Antibody variants against a MarR family regulator

How does an antibody grip a surface rich in charged and polar groups? Each group it buries gives up water and needs a partner in return. The target here is a MarR family DNA-binding transcriptional regulator from Thalassospira. All structures and outcomes below are computed predictions, unverified by experiment.

Target: MKSEKSEFDLHRFLPFLMHHASEKVSLGFRDIYRDRYRMTRSEWRVLATLGQYGALTATEIVTHTGLHKTKVSRAVFSIEQRRWLRRAQNENDRRVHRLELTSQGQSAFQSLCEAGVAYDKKVRDFLGDADFKRLSDLLTKLNDL

Starting antibody: VH: QVQLQESGPGLVKPSETLSLTCTVSGFSIRSADLHWVRQAPGKGLEWLGVIRLALGTYYNTPFTSRLTISVDTSKNQFSLKLSSVTAADTAVYYCARQYSLYLDHWGQGTLVTVSS VL: EIVLTQSPDFQSVTPKEKVTITCRASQSVDTNLHWYQQKPDQSPKLLIKHASTLASGIPSRFSGSGSGTDFTLTINSLEAEDAATYYCQQNSGYRWTFGQGTKLEIK

Predicted complex (target, then binder):
């Protein structure tokens, strides 16, 4: 077995660095929606998608979030049990429902958006404004690979 | 500053295609659902359709055979084409941005007259 | 399709009066009912969202109420600049629809 101990370092490899940084930053915000509402990450993502984009079918939520359909289905069920979303039948197919936030769900979404703005400021303060802007620009640039 | 602005010909002949462009600024066209709404002179608001960049387009039923909404993300623009126009298509045409379940920003509107 | 029916279509009003405009949905829309104001020769402006929440910058003389099928827009002390056409809007299901509008004019 050959070792490449000095030429390749997994912890300096950009995909590994980005994954770990993303997980760390995401966990900081997760604590907010977990502690406030006992929500999972999948539930937060479905809530936020419905809050920002309005009424969607489950298939459209899968497309938008990239979550597996089983995770979407479980998240929808959980949010519905909170009475934070409701179903309306799709006009073209009675088995397809549009999902939309209720007034309580909209309120919860707004509460978490405010927390999200505050959390984003916390990250900005930690990095400094210049480094935060540079990082944001570089991450955006990487989308063009 | 979120802004939307419609542009296009103010006069279109019957049976031809009405073509309009909405230029947006202050946000990425990739991040929002974008609508066309029209208003015939002295009449109410009529929803035409929406482009949801991740999900596609949805048209109001009377327009499904004549209406196309498309996007050019490189120019931060989206467009309306309405084919086979008649005098009934004379209206002020608005583009608008959706947030949540409502239209939070509207363009100033552009009058299109269908006349020989 | 969900039809929104406004009442009245037209009302001539005196400044300082309380004005009430109604919007009835053909099916329940919960609180997914929004109001717009359109002054002459202007584009519509969001006035009330989610039945009862004032949009940013809207004067407190405006209020909204209702849920399900019956909704009300109230102007508690009308001002001259409130002369406009008012529209309700919903988007439950596939289609966005507007009420036919209520035009307010000053006597």
């Amino acid at each position: 077995m050959k070792s490449e101990k000095s030429e390749f370092d997994l912890h300096r490899f950009l995909p590994f660095l980005m994954h770990h940084a993303s997980e760390k930053v995401s966990l900081g915000f997760r604590d907010i929606y977990r502690d406030r509402y006992r929500m999972t990450r999948s539930e937060w993502r479905v809530l936020a998608t419905l809050g920002q984009y309005g009424a969607l079918t489950a298939t459209e939520i899968v497309t938008h979030t990239g979550l597996h359909k089983t995770k979407v289905s479980r998240a929808v069920f959980s949010i519905e049990q909170r009475r934070w979303l409701r179903r309306a039948q799709n006009e073209n197919d009675r088995r397809v429902h549009r999902l939309e936030l209720t007034s309580q769900g909209q309120s919860a979404f707004q509460s978490l958006c405010e927390a999200g703005v505050a959390y984003d400021k916390k990250v900005r303060d930690f990095l400094g404004d210049a480094d935060f802007k540079r990082l944001s620009d570089l991450l955006t640039k990487l989308n063009d690979l | 500053q979120v802004q939307l602005q419609e542009s296009g010909p103010g006069l279109v002949k019957p049976s031809e295609t009405l073509s309009l462009t909405c230029t947006v600024s202050g946000f990425s066209i990739r991040s929002a659902d974008l609508h066309w709404v029209r208003q015939a002179p002295g009449k109410g608001l009529e929803w035409l359709g929406v482009i949801r960049l991740a999900l596609g387009t949805y048209y109001n039923t009377p327009f499904t055979s004549r209406l196309t909404i498309s996007v050019d993300t490189s120019k931060n623009q989206f467009s309306l084409k309405l084919s086979s126009v008649t005098a009934a298509d004379t209206a002020v045409y608005y583009c608008a941005r959706q947030y949540s379940l409502y239209l939070d920003h509207w363009g100033q509107g552009t009058l299109v007259t269908v006349s020989s | 399709e969900i039809v929104l029916t406004q009442s009245p279509d037209f009302q001539s009003v005196t400044p300082k009066e309380k004005v009430t405009i109604t919007c009835r949905a053909s099916q329940s829309v919960d609180t997914n009912l929004h109001w717009y104001q359109q002054k002459p020769d202007q584009s519509p402006k969001l006035l009330i969202k989610h039945a009862s929440t004032l949009a940013s910058g809207i004067p407190s003389r405006f209020s909204g109420s209702g849920s399900g099928t019956d909704f009300t827009l109230t102007i508690n002390s009308l001002e001259a600049e409130d002369a406009a056409t008012y529209y309700c809007q919903q988007n439950s299901g596939y289609r966005w629809t507007f009420g036919q509008g209520t035009k307010l004019e000053i006597k």

Numbering is sequential along each chain, and VH and VL mark the antibody's heavy and light variable domains. Each step mutates the current lead, which stays in place unless a variant beats it.

1. Q: VH Q98→F, VH S100→A and VL N32→Y come together. The glutamine hydrogen-bonds to the target's Y53 backbone, the serine bonds to its Q52 and Q106, and the asparagine grazes its E100. Does predicted binding drop?

A: Yes, it drops. No reliable pose emerges. Lost hydrogen bonds may contribute, but no single mutation can be blamed.

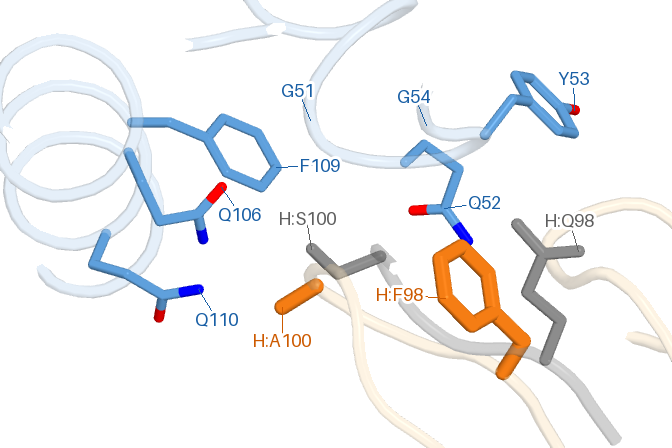
VH S100→A and Q98→F near target Q52, Y53 and Q106, with old side chains gray, new ones orange and target residues blue. The close-ups each come from a single predicted structure, whose polar contacts are dashed; the discussion ignores those that don't recur across predictions.

2. Q: VL D30 forms a salt bridge with target R86, the VL G93 backbone bonds to target R98, and VL Y94 lies against target N90, E91, N92 and R98. Does combining VL D30→L, G93→H and Y94→F improve predicted binding?

A: No, a regression. The pose is uncertain, though losing a charge or glycine's flexibility could matter.

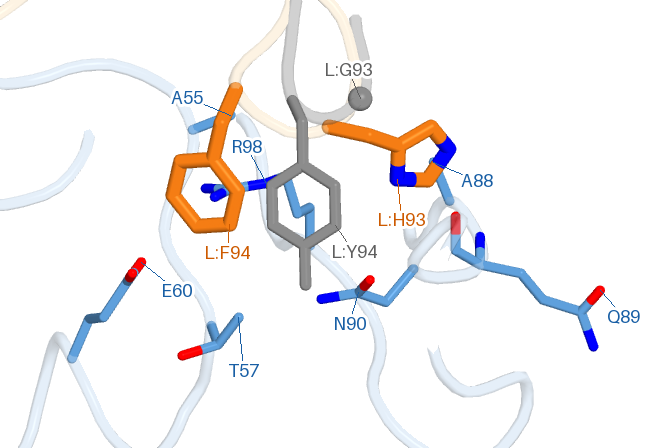
VL Y94→F and G93→H, overlaid on the earlier pose, near target N90 and R98.

3. Q: VH S100 pairs backbones with target Q52 and hydrogen-bonds to target Q106. Is VH S100→N likely to make the binder stickier?

A: No, likely less sticky. The antibody cannot be placed reliably; perhaps asparagine is too large where the backbones meet.

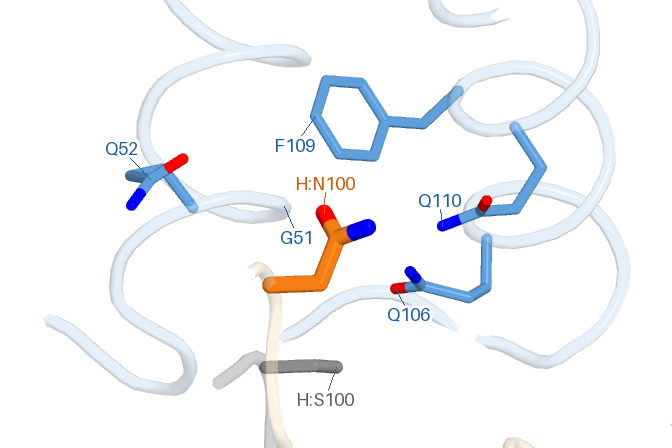
VH S100→N near target G51, Q52 and Q106.

4. Q: VH D33, in CDR-H1, only brushes target Y53. Judge VH D33→Y: does predicted binding drop?

A: No, it climbs sharply, and this becomes the current lead. Tyrosine nestles against target Y53, L56 and H64 and hydrogen-bonds to the histidine, probably filling space that aspartate leaves open. VH R52 trades its bond to the target's Y53 backbone for a salt bridge with target E60 and escapes the like charge of target R98.

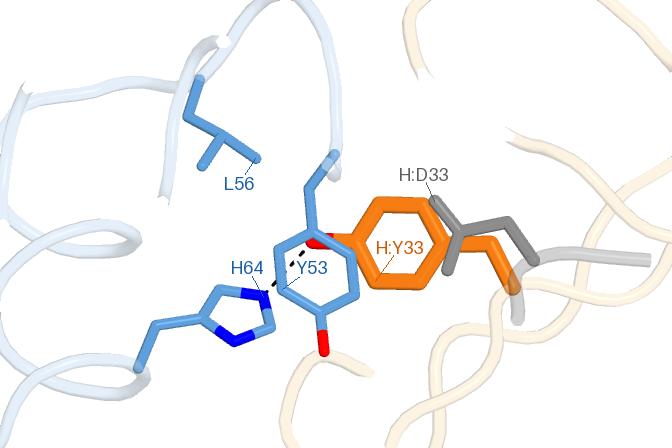
VH D33→Y near target Y53, L56 and H64.

5. Q: VL H50, in CDR-L2, rests on target Q106 and hydrogen-bonds to it. Does VL H50→S improve predicted binding?

A: No, a regression. Serine, apparently too short, keeps no lasting contact. VL N32 also loses its bond to target E100, although VL Y94 gains one to target E60.

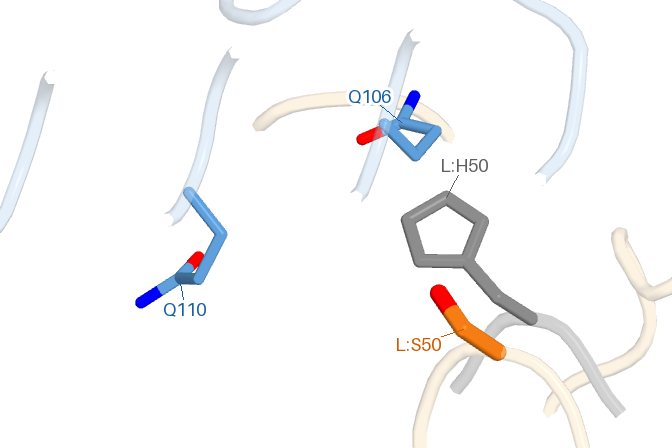
VL H50→S near target Q106 and Q110.

6. Q: VH L55 lies against target E60 and T63, VL T31 skims target S103, and VL N32 bonds to target E100. Are VH L55→Q, VL T31→V and VL N32→W together likely to make the binder stickier?

A: No, likely far less sticky. Without a dependable pose, the cost of losing leucine cannot be separated from that of the VL mutations.

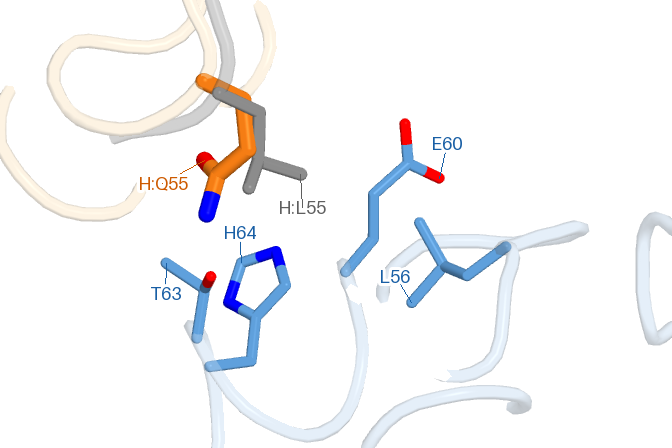
VH L55→Q, overlaid on the earlier pose, near target E60 and T63.

7. Q: VH L55→K alone replaces that CDR-H2 leucine beside target E60 and T63. Does predicted binding drop?

A: Yes, steeply, and no clear pose remains. Despite the nearby glutamate, this target helix seems to prefer a branched, nonpolar neighbor to a positive charge.

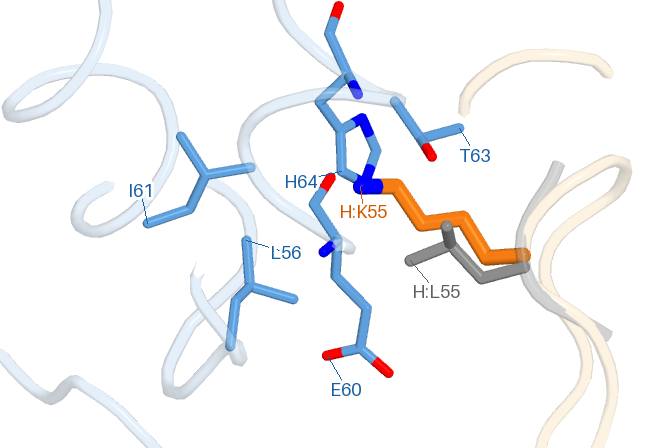
VH L55→K, overlaid on the earlier pose, near target E60, T63 and H64.

8. Q: VH L101, in CDR-H3, sits against target G54 and E100. Does VH L101→R improve predicted binding?

A: No, a large regression. The pose is unresolved. Arginine could in principle pair with the glutamate, but may be too bulky here.

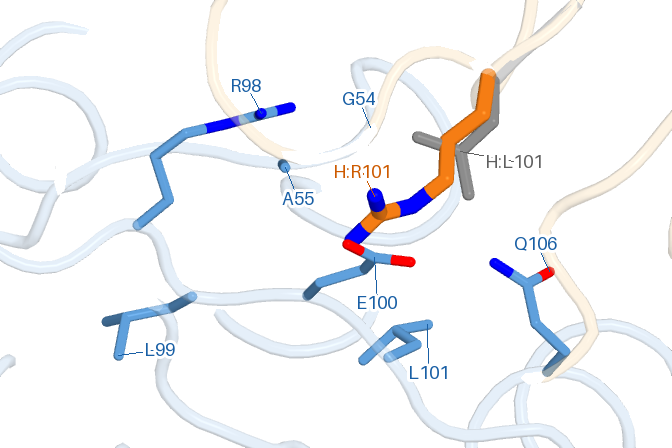
VH L101→R, overlaid on the earlier pose, near target G54, R98 and E100.

9. Q: The VH S31 backbone bonds to target Y53, VH L53 has no stable contact, and VL R95 grazes target E91. Are VH S31→F, VH L53→P and VL R95→S likely to make the binder stickier?

A: Yes, likely stickier, and all three join the current lead. Phenylalanine keeps the backbone bond, proline brushes target H64, and serine bonds to target E91 through backbone and side chain. VH R30 now reaches target N143, and VH L55 meets target H64. The loops may fit better, but no mutation earns individual credit.

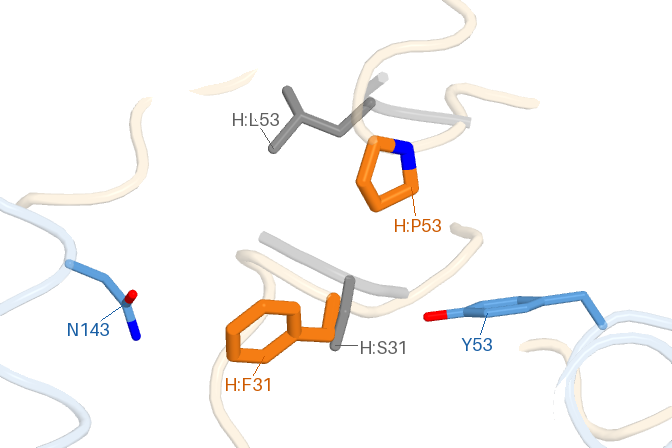
VH S31→F and L53→P with target Y53 and N143.

10. Q: VH A54 lightly contacts target T63. Judge VH A54→K: does predicted binding drop?

A: No, it holds about steady, so alanine stays. Lysine leans on the threonine, perhaps gaining too little to offset restraining its flexible chain.

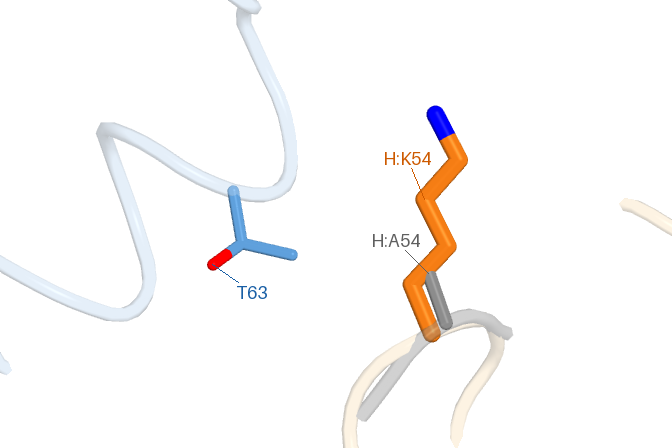
VH A54→K near target T63.

11. Q: VH S28 just reaches target T140. Does VH S28→D improve predicted binding?

A: No; it is about the same, and serine stays. Aspartate skims target T140 and N143, and VH R30 shifts its bond from the latter's backbone to the former's. A new bond from VL S92 to target E100 brings no evident benefit.

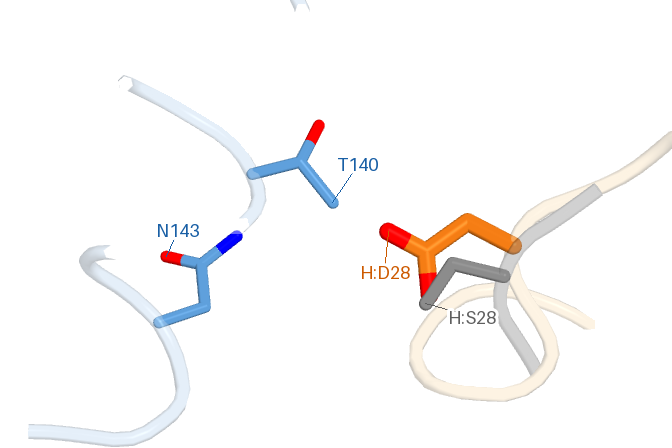
VH S28→D near target T140 and N143.

12. Q: VH P53 brushes target H64. Is VH P53→I likely to make the binder stickier?

A: No, likely less sticky. Like the earlier leucine, isoleucine makes no lasting contact. VH R30 lets go of target N143, and VH Y58 loses its bond to target N92, suggesting that proline helps by shaping the loop.

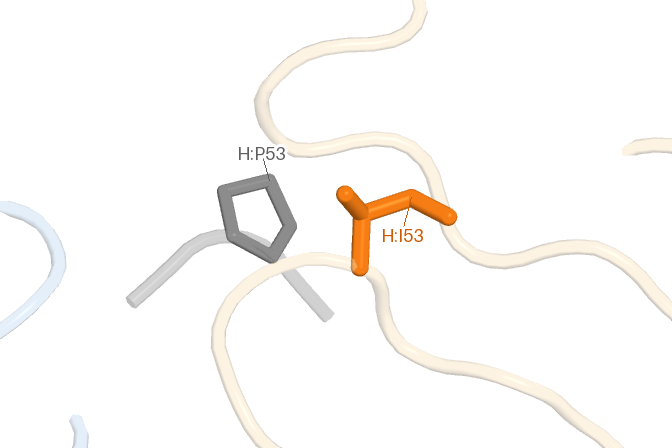
VH P53→I, with no target residue close enough to draw.

13. Q: VH L101 still rests against target G54 and E100. Judge VH L101→S: does predicted binding drop?

A: No, it climbs, and serine enters the current lead. It only grazes target G54, but VL S28 gains a backbone bond to target R86, and VL D30 engages target T102 and S103. A smaller residue may let VL settle closer, consistent with arginine's poor showing.

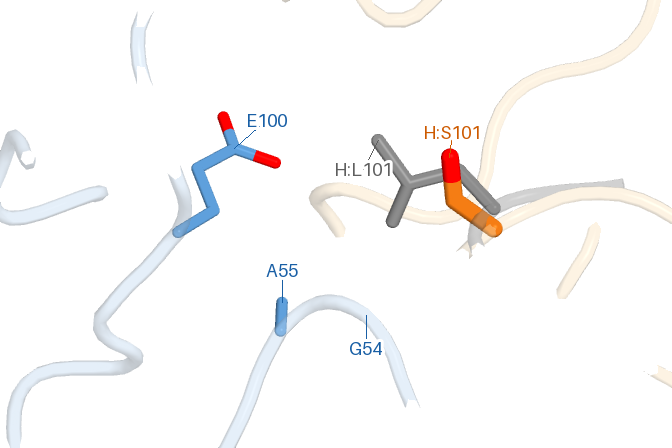
VH L101→S near target G54, A55 and E100.

14. Q: VH Y99 lies against target Q52. Does VH Y99→L improve predicted binding?

A: No; it is neither clearly better nor worse, so tyrosine stays. Leucine hardly reaches the glutamine, suggesting that this packing contributes little.

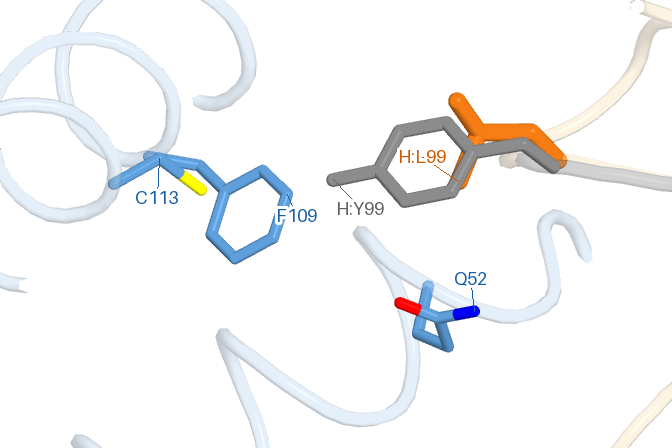
VH Y99→L near target Q52, F109 and C113.

15. Q: VH Q98 hydrogen-bonds to the target's Y53 backbone. Is VH Q98→F alone likely to make the binder stickier?

A: No, likely far less sticky. The ring contacts target Y53 but cannot supply that bond. Backbone bonds from VH S100, VL E1 and VL S28 to target G54, E91 and R86, respectively, also vanish, though VL D30 gains a salt bridge to that arginine. Glutamine probably anchors a wider network.

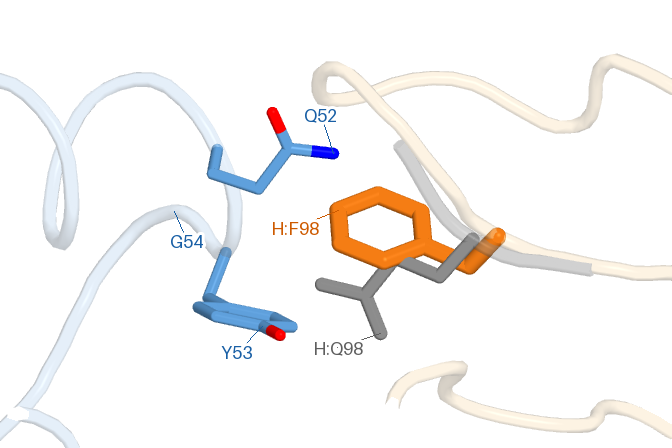
VH Q98→F near target Q52, Y53 and G54.

16. Q: VH Y33 contacts target Y53 and H64, VH L55 covers target E60, T63 and H64, and VL N91 bonds to target R98. Judge VH Y33→K, VH L55→K and VL N91→V together: does predicted binding drop?

A: Yes, steeply, leaving no trustworthy pose. VH L55→K is damaging alone in step 7 and may suffice to explain this.

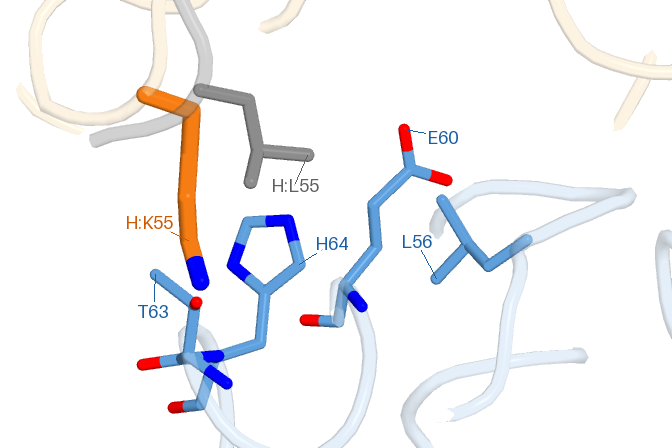
VH L55→K, overlaid on the earlier pose, near target E60, T63 and H64.

The best design comes from step 13 and is predicted to bind far better than the start, with a confidently modelled interface. It carries VH S31→F, D33→Y, L53→P and L101→S, plus VL R95→S.

Final antibody: VH: QVQLQESGPGLVKPSETLSLTCTVSGFSIRFAYLHWVRQAPGKGLEWLGVIRPALGTYYNTPFTSRLTISVDTSKNQFSLKLSSVTAADTAVYYCARQYSSYLDHWGQGTLVTVSS VL: EIVLTQSPDFQSVTPKEKVTITCRASQSVDTNLHWYQQKPDQSPKLLIKHASTLASGIPSRFSGSGSGTDFTLTINSLEAEDAATYYCQQNSGYSWTFGQGTKLEIK

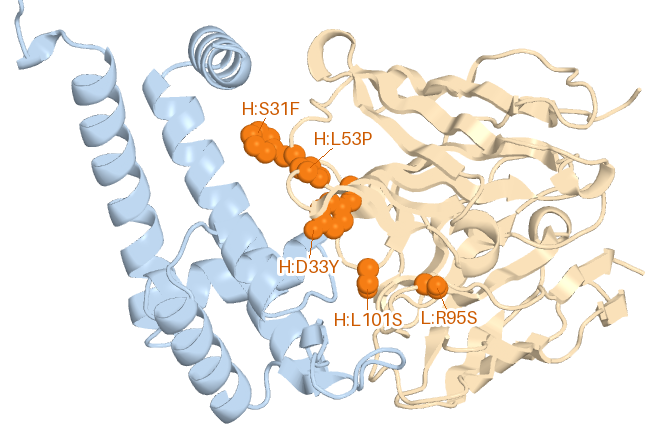
The final complex, with the target pale blue, the binder pale orange and side chains that differ from the start as orange spheres.

Against this target, the predictions favor tyrosine at VH 33 to meet target Y53 and H64, nonpolar leucine at VH 55 along the helix, and proline at VH 53. Around target G51 to G54, they favor hydrogen bonding from glutamine at VH 98 and serine at VH 100, with a small residue at VH 101. In VL, they favor histidine at 50 against target Q106 and, less certainly, keeping the polar contacts to target R86, E91, R98 and E100. VH 28, 54 and 99 tolerate the mutations tried. The predictions argue against lysine at VH 55, phenylalanine at VH 98, asparagine at VH 100 and arginine at VH 101: a nearby opposite charge or a larger side chain is no guarantee of a better fit.